Biochemist: The target is a LysR family transcriptional regulator from Lactobacillaceae, possibly only one domain of it.

Target sequence: MIDTYLWQELVVFAKTGTLAKTAETLHITQPSVTRGLQKLEETLGVSLFDHQPNKLTLTTIGELAVQEGEQILQRQQLAIKKIRNFADQEDVIKIASTAPGPLLLLNRLSVAQLNTTQNLLDTDNVIKSLLNNRFTGIISNQEIQNKDIESVYLGRAFYN

Starting binder sequence: MKKKKKKDRLPPKLFFIFKNEIIIRLIRILHVLQMIYEINAKDPKEFEEELEELKKIIKSGDEEKLRKFLKKIYKEYKKRGFKDFDDEDFFDD

The predicted pose of the binder on its target:
């Protein structure tokens, strides 16, 4: 079992490049960072770092460990957010739109499980709002597709 | 330079944008709602009648009724000459 703070130390080291900057970022001592990274190597049974006299750099295995650590930390944050969101709300579907027309039309349904009130959204916030689970979905004139996001065509805006 | 004729401009396309999780029920509701609005743009009474039927179907929780209603509305949508969807979007498989 690897404690989450060990993954955090590795990931921050990969970003900052030094033990000193890592310690500063995490508000702990540099010896604590050194011990944590050594603990991580020992637990994994592999060499994550090249230990040079004045330089500590990642091995190829170390770079893989950073990628895996980033995903572990990200997954933990998503799990916490999911649990908090579930505790704070019933099964309500939150729909936003970048234009008011679709929200007005959806409000005509008057379905208790749909929340459309005051969910008008700037186009610059569409991806961010989906990925942070603020909304279940967003109606927009933009088609967005990536590894995490899909778009379904709904038809054309009326009265244009 | 001459201005483009406005009646040749199509209304903007609308998309429902979501994370890669299955929300098939919501997508069906959105498609039905949009199509009944377009079909009945000039007949508010007919729009209200179809909207009330959609509300009843949603309230019932019966996904098969919703799927059948979507197919019924799509057939009327095509019959009226709207061309924004293919049969593959709604009929199969």
């Amino acid at each position: 079992m690897i404690d989450t703070y060990l993954w955090q130390e590795l990931v921050v080291f990969a970003k900052t490049g030094t033990l000193a900057k890592t310690a500063e970022t995490l508000h702990i001592t540099q010896p604590s960072v050194t011990r944590g990274l050594q603990k991580l190597e020992e637990t994994l049974g592999v060499s994550l770092f090249d230990h040079q006299p004045n330089k500590l750099t990642l091995t190829t295995i170390g770079e893989l460990a950073v990628q895996e650590g980033e995903q572990i930390l990200q997954r933990q944050q998503l799990a916490i957010k999911k649990i908090r969101n579930f505790a704070d709300q019933e099964d309500v579907i939150k729909i936003a739109s970048t234009a008011p027309g679709p929200l007005l039309l959806l409000n005509r349904l008057s379905v208790a499980q749909l929340n459309t009130t005051q969910n008008l959204l700037d186009t610059d916030n569409v991806i961010k709002s989906l990925l942070n689970n603020r909304f279940t979905g967003i109606i927009s004139n933009q088609e967005i597709q990536n590894k995490d996001i899909e778009s379904v065509y709904l038809g054309r805006a009326f009265y244009n | 330079m001459k201005k483009k004729k406005k009646k040749d401009r199509l209304p903007p396309k609308l998309f429902f944008i979501f994370k890669n999780e299955i929300i098939i029920r919501l997508i069906r509701i959105l498609h039905v709602l949009q199509m009944i609005y377009e079909i009945n743009a000039k007949d508010p009474k007919e729009f209200e009648e179809e909207l009330e039927e959609l509300k009843k179907i949603i309230k019932s929780g019966d996904e098969e009724k919703l799927r059948k209603f979507l197919k019924k509305i799509y057939k009327e949508y095509k019959k009226r000459g709207f061309k924004d969807f293919d049969d593959e979007d709604f009929f199969d498989d």

The structures and the direction of every binding change here are computed predictions, not measurements. Suppose F47Y were introduced into the binder, in its second helix. What would happen to its binding?

Structural biologist: Probably little change at all, so the parent sequence stays as it is. Binder Phe47 rests against target Leu105, and Tyr47 does the same. The swap keeps the aromatic ring and adds a hydroxyl, which probably explains the small effect. Elsewhere, binder Lys55 loses its side-chain hydrogen bond to the backbone of target Arg108, with no clear predicted cost.

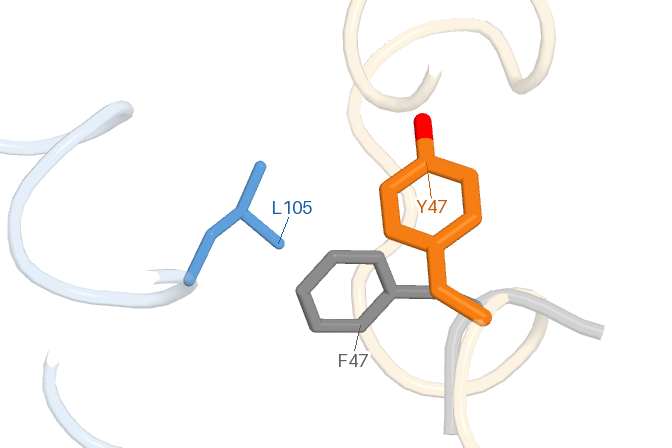
Close-up of F47Y, with the old side chain in gray, the new one in orange and target Leu105 in blue. Dashes in these pictures mark polar contacts in a single prediction; only those that persist from model to model count as bonds in the text.

Biochemist: Can you tell me whether binding to the target gets worse or better with the I17V variant? That residue is in the binder's first strand.

Structural biologist: Most likely neither, and the parent sequence is kept. Ile17 touches target Val126, Leu130 and Ile144, and its backbone pairs with that of Ile138. Val17 gives up only Val126. Valine is slightly smaller but just as greasy, so it plausibly still suits this hydrophobic patch.

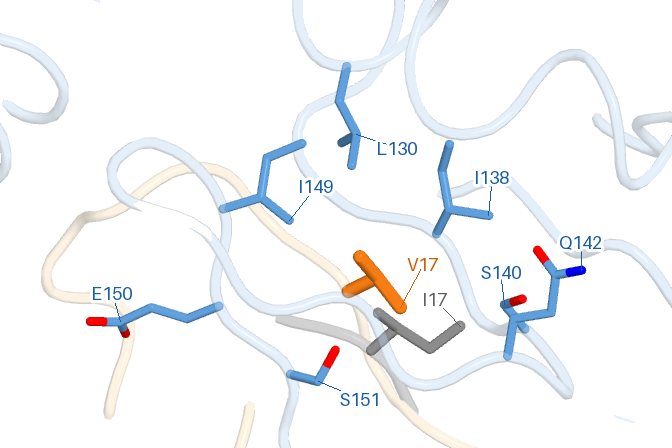
Close-up of I17V, with target residues including Leu130, Ile138 and Gln142.

Biochemist: Tell me plainly whether L54F, in the second helix, helps or harms the binder's binding.

Structural biologist: Neither, really, according to the predictions; the parent sequence stands. Leu54 lies against target Leu109, and so does Phe54. One hydrophobic side chain replaces another on a hydrophobic neighbor, which may be why the larger ring brings no clear gain. Binder Asp84 loses its salt bridge with target Arg156 in this model, yet the predicted binding holds.

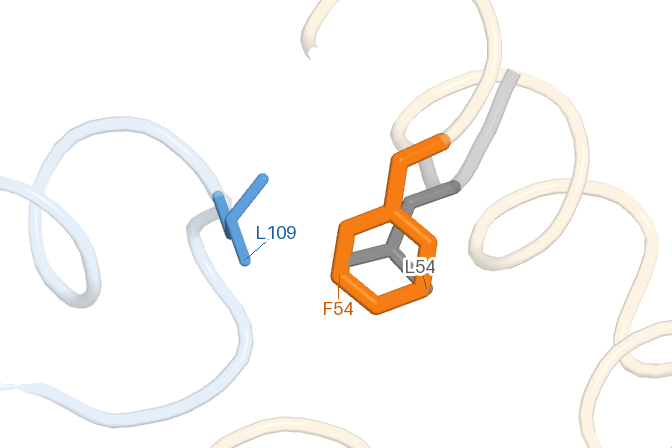
Close-up of L54F beside target Leu109.

Biochemist: Does the Y37S variant, changed in the first helix, still hold onto the target as well as before?

Structural biologist: Yes, just as well, by prediction, though no better, so Tyr37 stays in the parent sequence. Tyr37 reaches target Leu105, Phe158 and Tyr159, while the much smaller Ser37 touches only Leu105. Losing two aromatic neighbors without a clear penalty suggests that the tyrosine contributes little here.

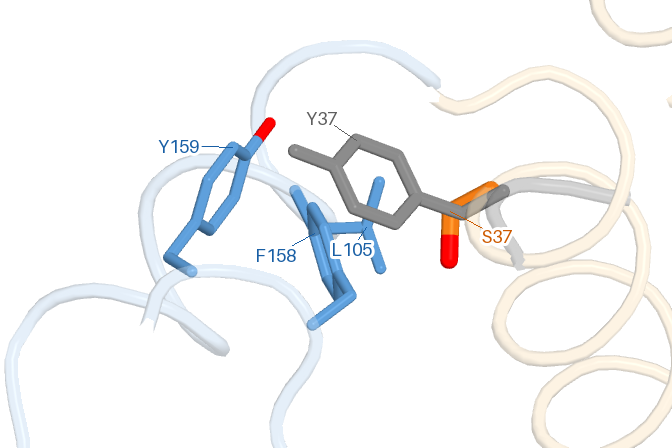
Close-up of Y37S, with target Leu105, Phe158 and Tyr159.

Biochemist: Suppose F15Q were introduced into the binder's first strand. What would happen to its binding?

Structural biologist: It would probably weaken, so the mutation is dropped. Phe15 lies over target Asn141, Gln142, Glu143, Ser151 and Tyr153, while its backbone pairs with that of Ser140. For Gln15 the model offers no pose reliable enough to compare contacts. A likely reason for the loss is that glutamine is polar and has no aromatic ring to set against Tyr153.

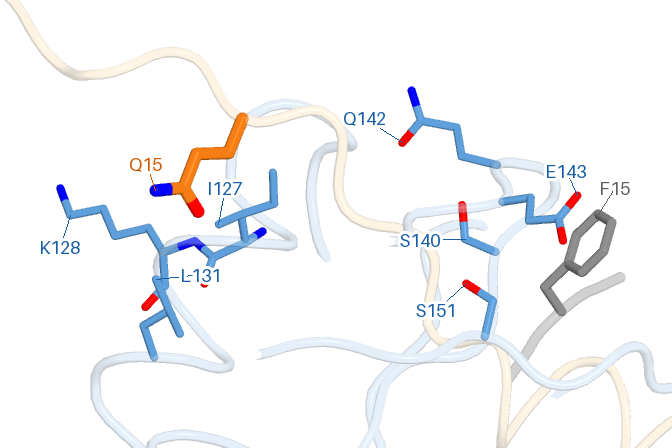
Close-up of F15Q, the variant laid onto the earlier design's pose, with target residues including Ser140, Gln142 and Glu143.

Biochemist: Can you tell me whether binding gets worse or better with the L33P variant? Position 33 is in the middle of the first helix.

Structural biologist: Worse, most likely, and the parent sequence is unchanged. Leu33 sits among target Leu105, Leu106 and Leu109, a thoroughly greasy setting. With Pro33 the predicted pose is too uncertain to read. Proline tends to break helices, so it may disturb the whole segment as well as removing the leucine.

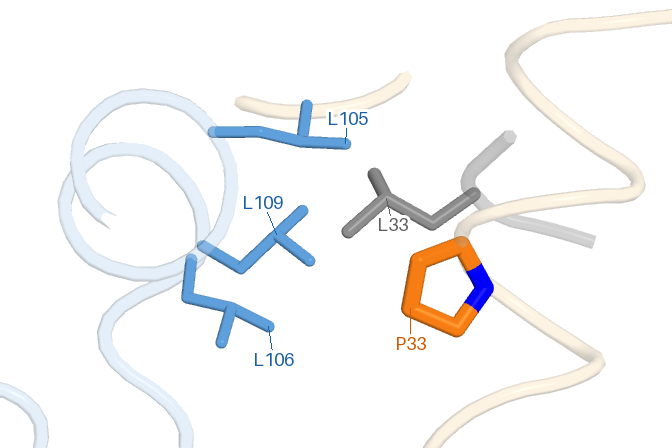
Close-up of L33P, with target Leu105, Leu106 and Leu109.

Biochemist: Tell me plainly whether P11K and F15Y together help or harm the binder's binding. Position 11 is in the loop just before the first strand, and 15 is in the strand.

Structural biologist: Neither, really, is the prediction, and neither mutation is carried forward. Lys11 keeps the backbone hydrogen bond to target Arg156 but loses Pro11's contact with Ala157. Tyr15 keeps all of Phe15's contacts, including the backbone pairing with Ser140. Tyrosine retains the ring, which may be why it is tolerated here when glutamine is not. Since the two changes came together, their separate effects remain unknown.

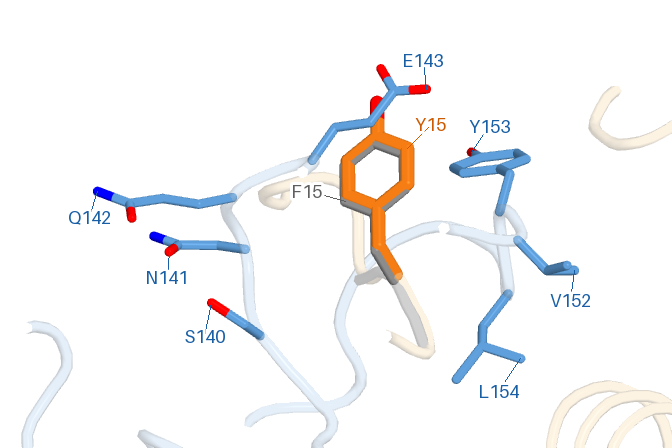
Close-up of F15Y, with target residues including Ser140, Gln142 and Tyr153.

Biochemist: Does a variant with E21R and E38T still hold onto the target as well as before? One change is in the loop after the first strand, the other near the end of the first helix.

Structural biologist: Yes, and even better, the model predicts, so both mutations enter the parent sequence. Neither Glu21 nor Arg21 makes a steady target contact in this comparison. Glu38 uses its side chain to hydrogen-bond the backbone of target Arg156; Thr38 gives that up and rests on Phe158 instead. Threonine's methyl group may suit that aromatic neighbor, but the pair was never split, so the gain can't be assigned to either change. Binder Asn20 also loses its side-chain contacts with the target.

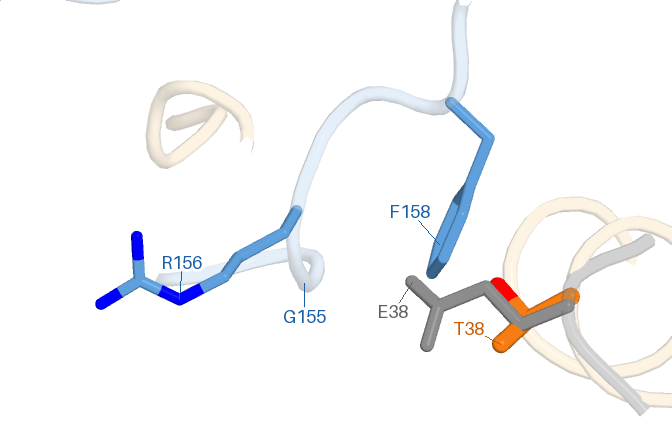
Close-up of E38T, with target Gly155, Arg156 and Phe158.

Biochemist: Suppose L33I were introduced into the first helix. What would happen to binding?

Structural biologist: It would probably weaken, so Leu33 stays. Ile33 still touches the same three target leucines, 105, 106 and 109. Some contacts are lost elsewhere: binder Phe16 with target Ile138, and binder Leu51 with target Arg108. The two side chains are equally greasy and differ in shape, but the contacts don't really explain the drop.

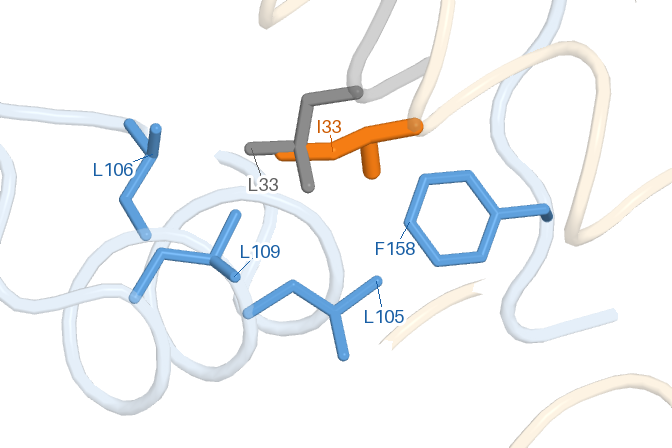
Close-up of L33I, with target Leu105, Leu106, Leu109 and Phe158.

Biochemist: Can you tell me whether binding gets worse or better with the F16L variant, in the first strand?

Structural biologist: Better, most likely, and Leu16 joins the parent sequence. Phe16 touches target Ile95, Gly137, Ile138 and Leu154. Leu16 keeps only Gly137 and Leu154, along with the backbone pairing to Val152. Meanwhile, binder Leu14 gains target Ala99, Phe15 gains Val152 and Leu30 gains Ile139. Perhaps the smaller side chain leaves its neighbors more room to settle, while staying hydrophobic.

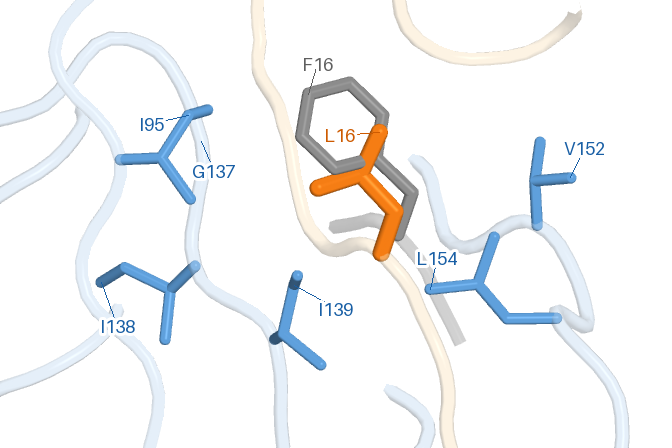
Close-up of F16L, with target residues including Ile95, Gly137, Ile138 and Leu154.

Biochemist: Tell me plainly whether L14W with F15L, side by side in the first strand, helps or harms the binder's binding.

Structural biologist: Harms, by prediction, so both are left out. Leu14 touches target Ala99, Pro102, Ile139, Arg156 and Ala157. Trp14 trades Ile139 and Ala157 for Ser140, Asn141 and Phe158. Leu15 keeps only Glu143 and Tyr153 of Phe15's six side-chain neighbors. The backbone pairings of both positions survive. The lost ring at 15 and the added bulk at 14 are both plausible causes, and this design can't separate them.

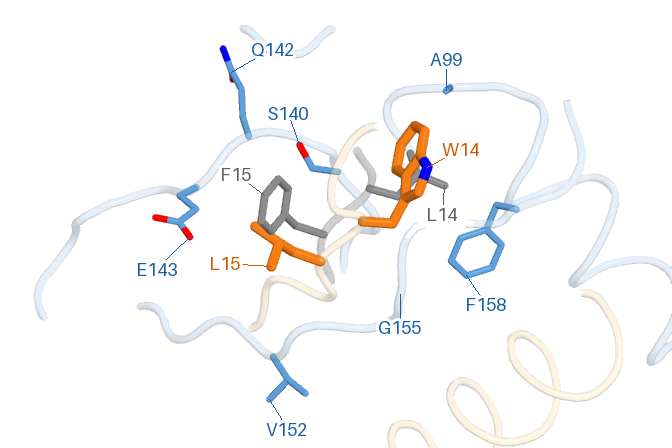
Close-up of L14W and F15L, with target residues including Ala99, Ser140, Gln142 and Phe158.

Biochemist: Does the F47L variant, in the second helix, still hold onto the target as well as before?

Structural biologist: No, it is expected to hold on less well, and Phe47 stays. Phe47 rests on target Leu105, whereas Leu47 makes no steady target contact. Leucine is hydrophobic too, but it is smaller and lacks the ring. That fits the earlier F47Y result, where the ring and the Leu105 contact both remained and little changed.

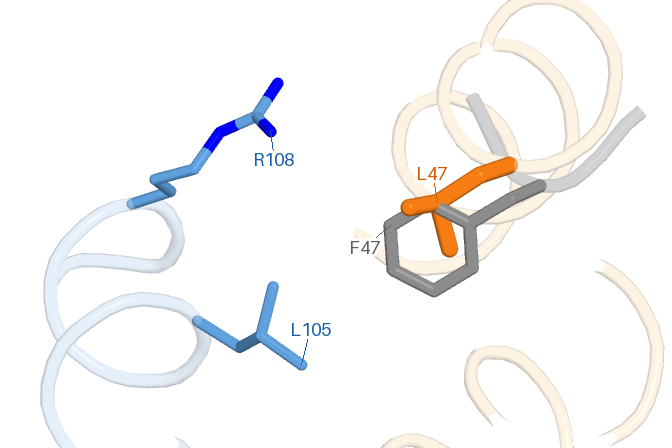
Close-up of F47L, with target Leu105 and Arg108.

Biochemist: Suppose Y37S were introduced again, now into the parent sequence carrying E21R, E38T and F16L. What would happen to its binding?

Structural biologist: It would likely improve, so this time Ser37 is carried forward. Here Tyr37 touches target Phe158 and Tyr159. Ser37 drops Phe158, stays against Tyr159 and gains a side-chain hydrogen bond to that residue's backbone. This bond is absent when the same swap is made in the starting binder, where little changes. A small polar side chain may therefore pay off here only in the right surroundings.

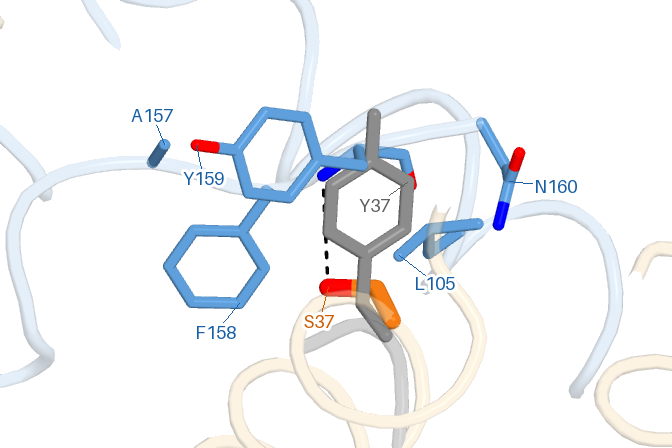
Close-up of Y37S in the updated parent sequence, with target residues including Phe158 and Tyr159.

Biochemist: Can you tell me whether binding gets worse or better with the K59E variant, at the end of the second helix?

Structural biologist: Much worse, most likely, so Lys59 is retained. Yet Lys59 has no steady target contact, and Glu59 has only a marginal one with target Gln113. The mutation reverses a charge, but the contacts don't show why that should cost so much. A few shift elsewhere, such as binder Leu33 losing target Leu109, and they don't settle the matter.

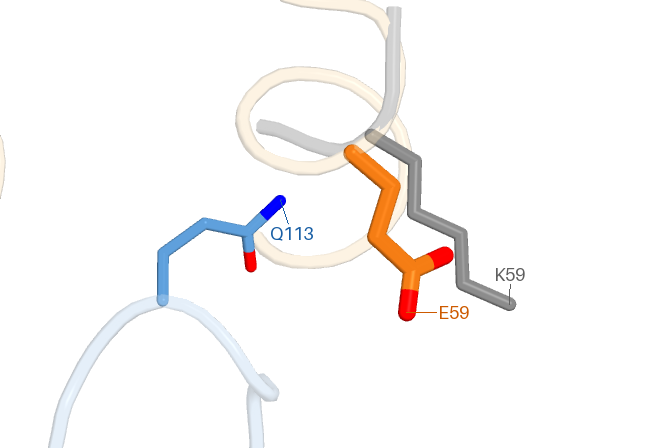
Close-up of K59E, the old binder laid onto the new pose, with target Gln113.

Biochemist: Tell me plainly whether F15Y with F18L, both in the first strand, helps or harms the binder's binding.

Structural biologist: Harms, and by a wide margin in the predictions; the parent sequence is unchanged. Tyr15 keeps most of Phe15's contacts but loses Gln142 and Val152. Leu18 keeps the backbone pairing with target Glu150 but loses the side-chain contacts with Glu150 and Val152. The smaller, ringless residue at 18 is a reasonable suspect, since F15Y did little harm alongside P11K in the starting binder. The parent sequence has changed since then, though, so the blame stays unassigned.

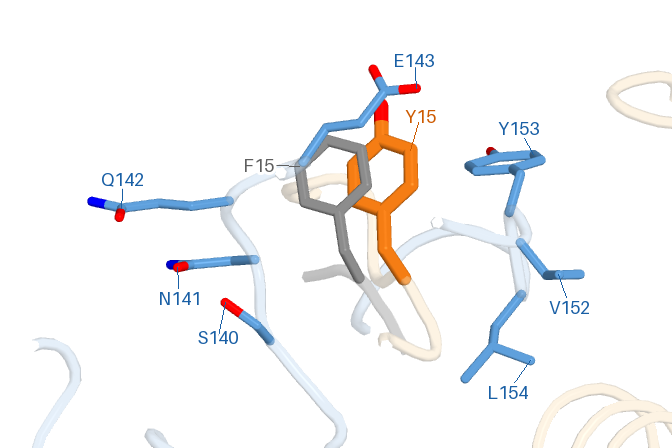
Close-up of F15Y, with target residues including Ser140, Gln142 and Val152.

Biochemist: Does the L14F variant, in the first strand, still hold onto the target as well as before?

Structural biologist: No, it is predicted to hold on far less well, so Leu14 stays. Leu14 touches target Ala99, Pro102 and Phe158. Phe14 loses Phe158 but adds Ile139, Asn141 and Ala157, and the backbone pairings with Leu154 and Gly155 persist. More contacts, then, but a much poorer prediction. The larger ring may simply be too bulky here. The salt bridge between binder Arg21 and target Glu150 also disappears.

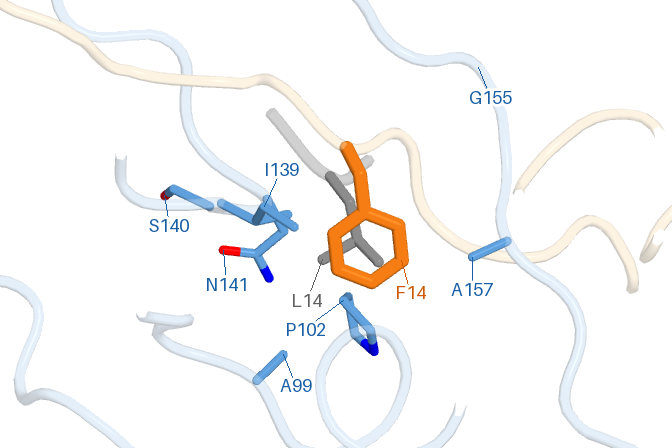
Close-up of L14F, with target residues including Ala99, Pro102, Ile139 and Ala157.

Biochemist: Suppose L14F and F15Y were introduced together. What would happen to binding?

Structural biologist: It would probably weaken greatly, and neither is kept. Phe14 keeps all of Leu14's contacts this time and adds Ile139, Asn141 and Ala157. Tyr15 loses only Ser151. L14F alone already gives a large predicted loss, so it could account for this one; what F15Y adds is unclear.

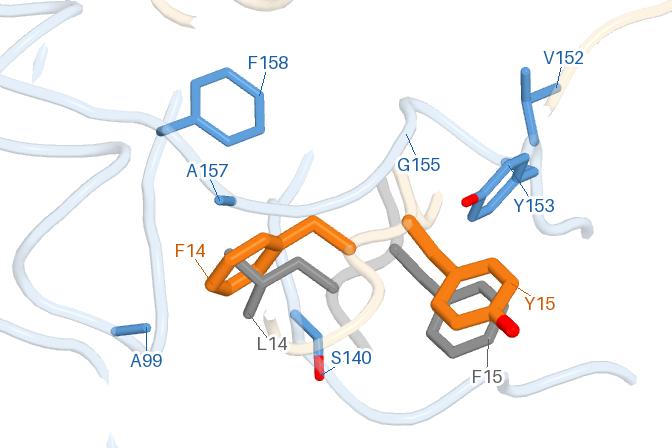
Close-up of L14F and F15Y, with target residues including Ala99, Ser140, Ala157 and Phe158.

Biochemist: Can you tell me whether binding gets worse or better with K13E plus I17M? Position 13 is in the loop leading into the first strand, and 17 is within the strand.

Structural biologist: Much worse, most likely, so neither is adopted. Lys13 sits near target Arg156, a like charge. Glu13 instead forms a salt bridge with Arg156 and a hydrogen bond to Tyr153. Met17 loses target Val126, Leu130 and Gln142, keeps Ile144 and picks up Ser140 and Glu143. Weaker hydrophobic contact at 17 may outweigh the better charge match at 13, but the two changes weren't tested apart.

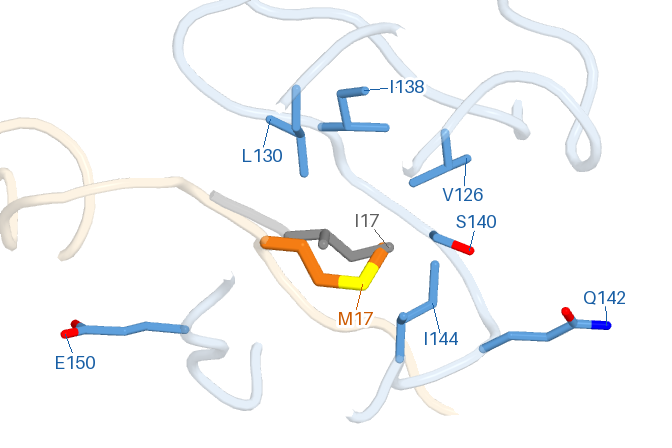
Close-up of I17M, with target residues including Val126, Leu130, Gln142 and Ile144.

Biochemist: Which design is the overall best, then?

Structural biologist: The parent sequence as it now stands, carrying E21R, E38T, F16L and Y37S. It is predicted to bind far better than the starting binder.

Final binder sequence: MKKKKKKDRLPPKLFLIFKNRIIIRLIRILHVLQMISTINAKDPKEFEEELEELKKIIKSGDEEKLRKFLKKIYKEYKKRGFKDFDDEDFFDD

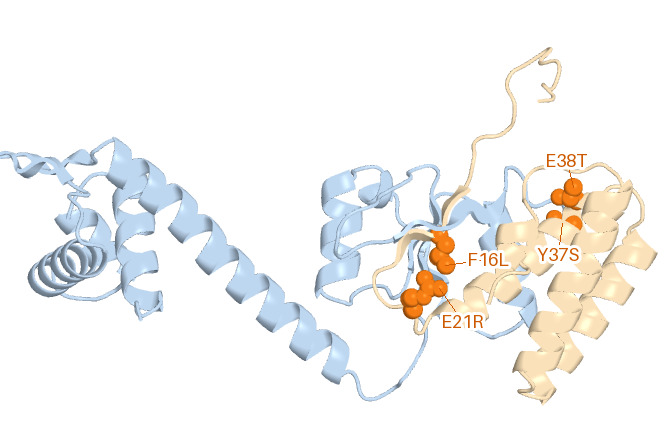
The whole final complex, with the target in pale blue, the binder in pale orange and the side chains that differ from the start as orange spheres.

Biochemist: What does this target want from a binder?

Structural biologist: The predictions favor a binder strand, residues 14 to 18, that pairs with the target's backbone and carries well-sized hydrophobic side chains. Leucine is favored at 14, where phenylalanine alone costs a lot. At 15 they favor an aromatic ring: glutamine does worse, while tyrosine appears only in pairs, with mixed results. Leucine beats phenylalanine at 16. At 17, isoleucine and valine look equivalent, and methionine is doubtful because it came with K13E. Phe18 is worth keeping, though F18L was never tested alone.

On the helices, Leu33 faces target Leu105, Leu106 and Leu109, and both proline and isoleucine do worse there. Position 47 favors an aromatic residue against Leu105, while 54 accepts leucine or phenylalanine against Leu109. Near target Phe158 and Tyr159, small polar side chains at 37 and 38 are favored, although serine at 37 helps only in the later background and threonine at 38 arrived with E21R. In the final model, Arg21 pairs with target Glu150, and Glu48 with target Arg108, a sensible match of charges that no mutation tested.

The things to avoid are extra bulk at 14, a polar side chain at 15, proline within the first helix and a negative charge at 59, even though the contacts don't explain that last one. Nor do the predictions favor counting contacts alone: L14F gains several and still does far worse, while F16L loses some of its own and does better.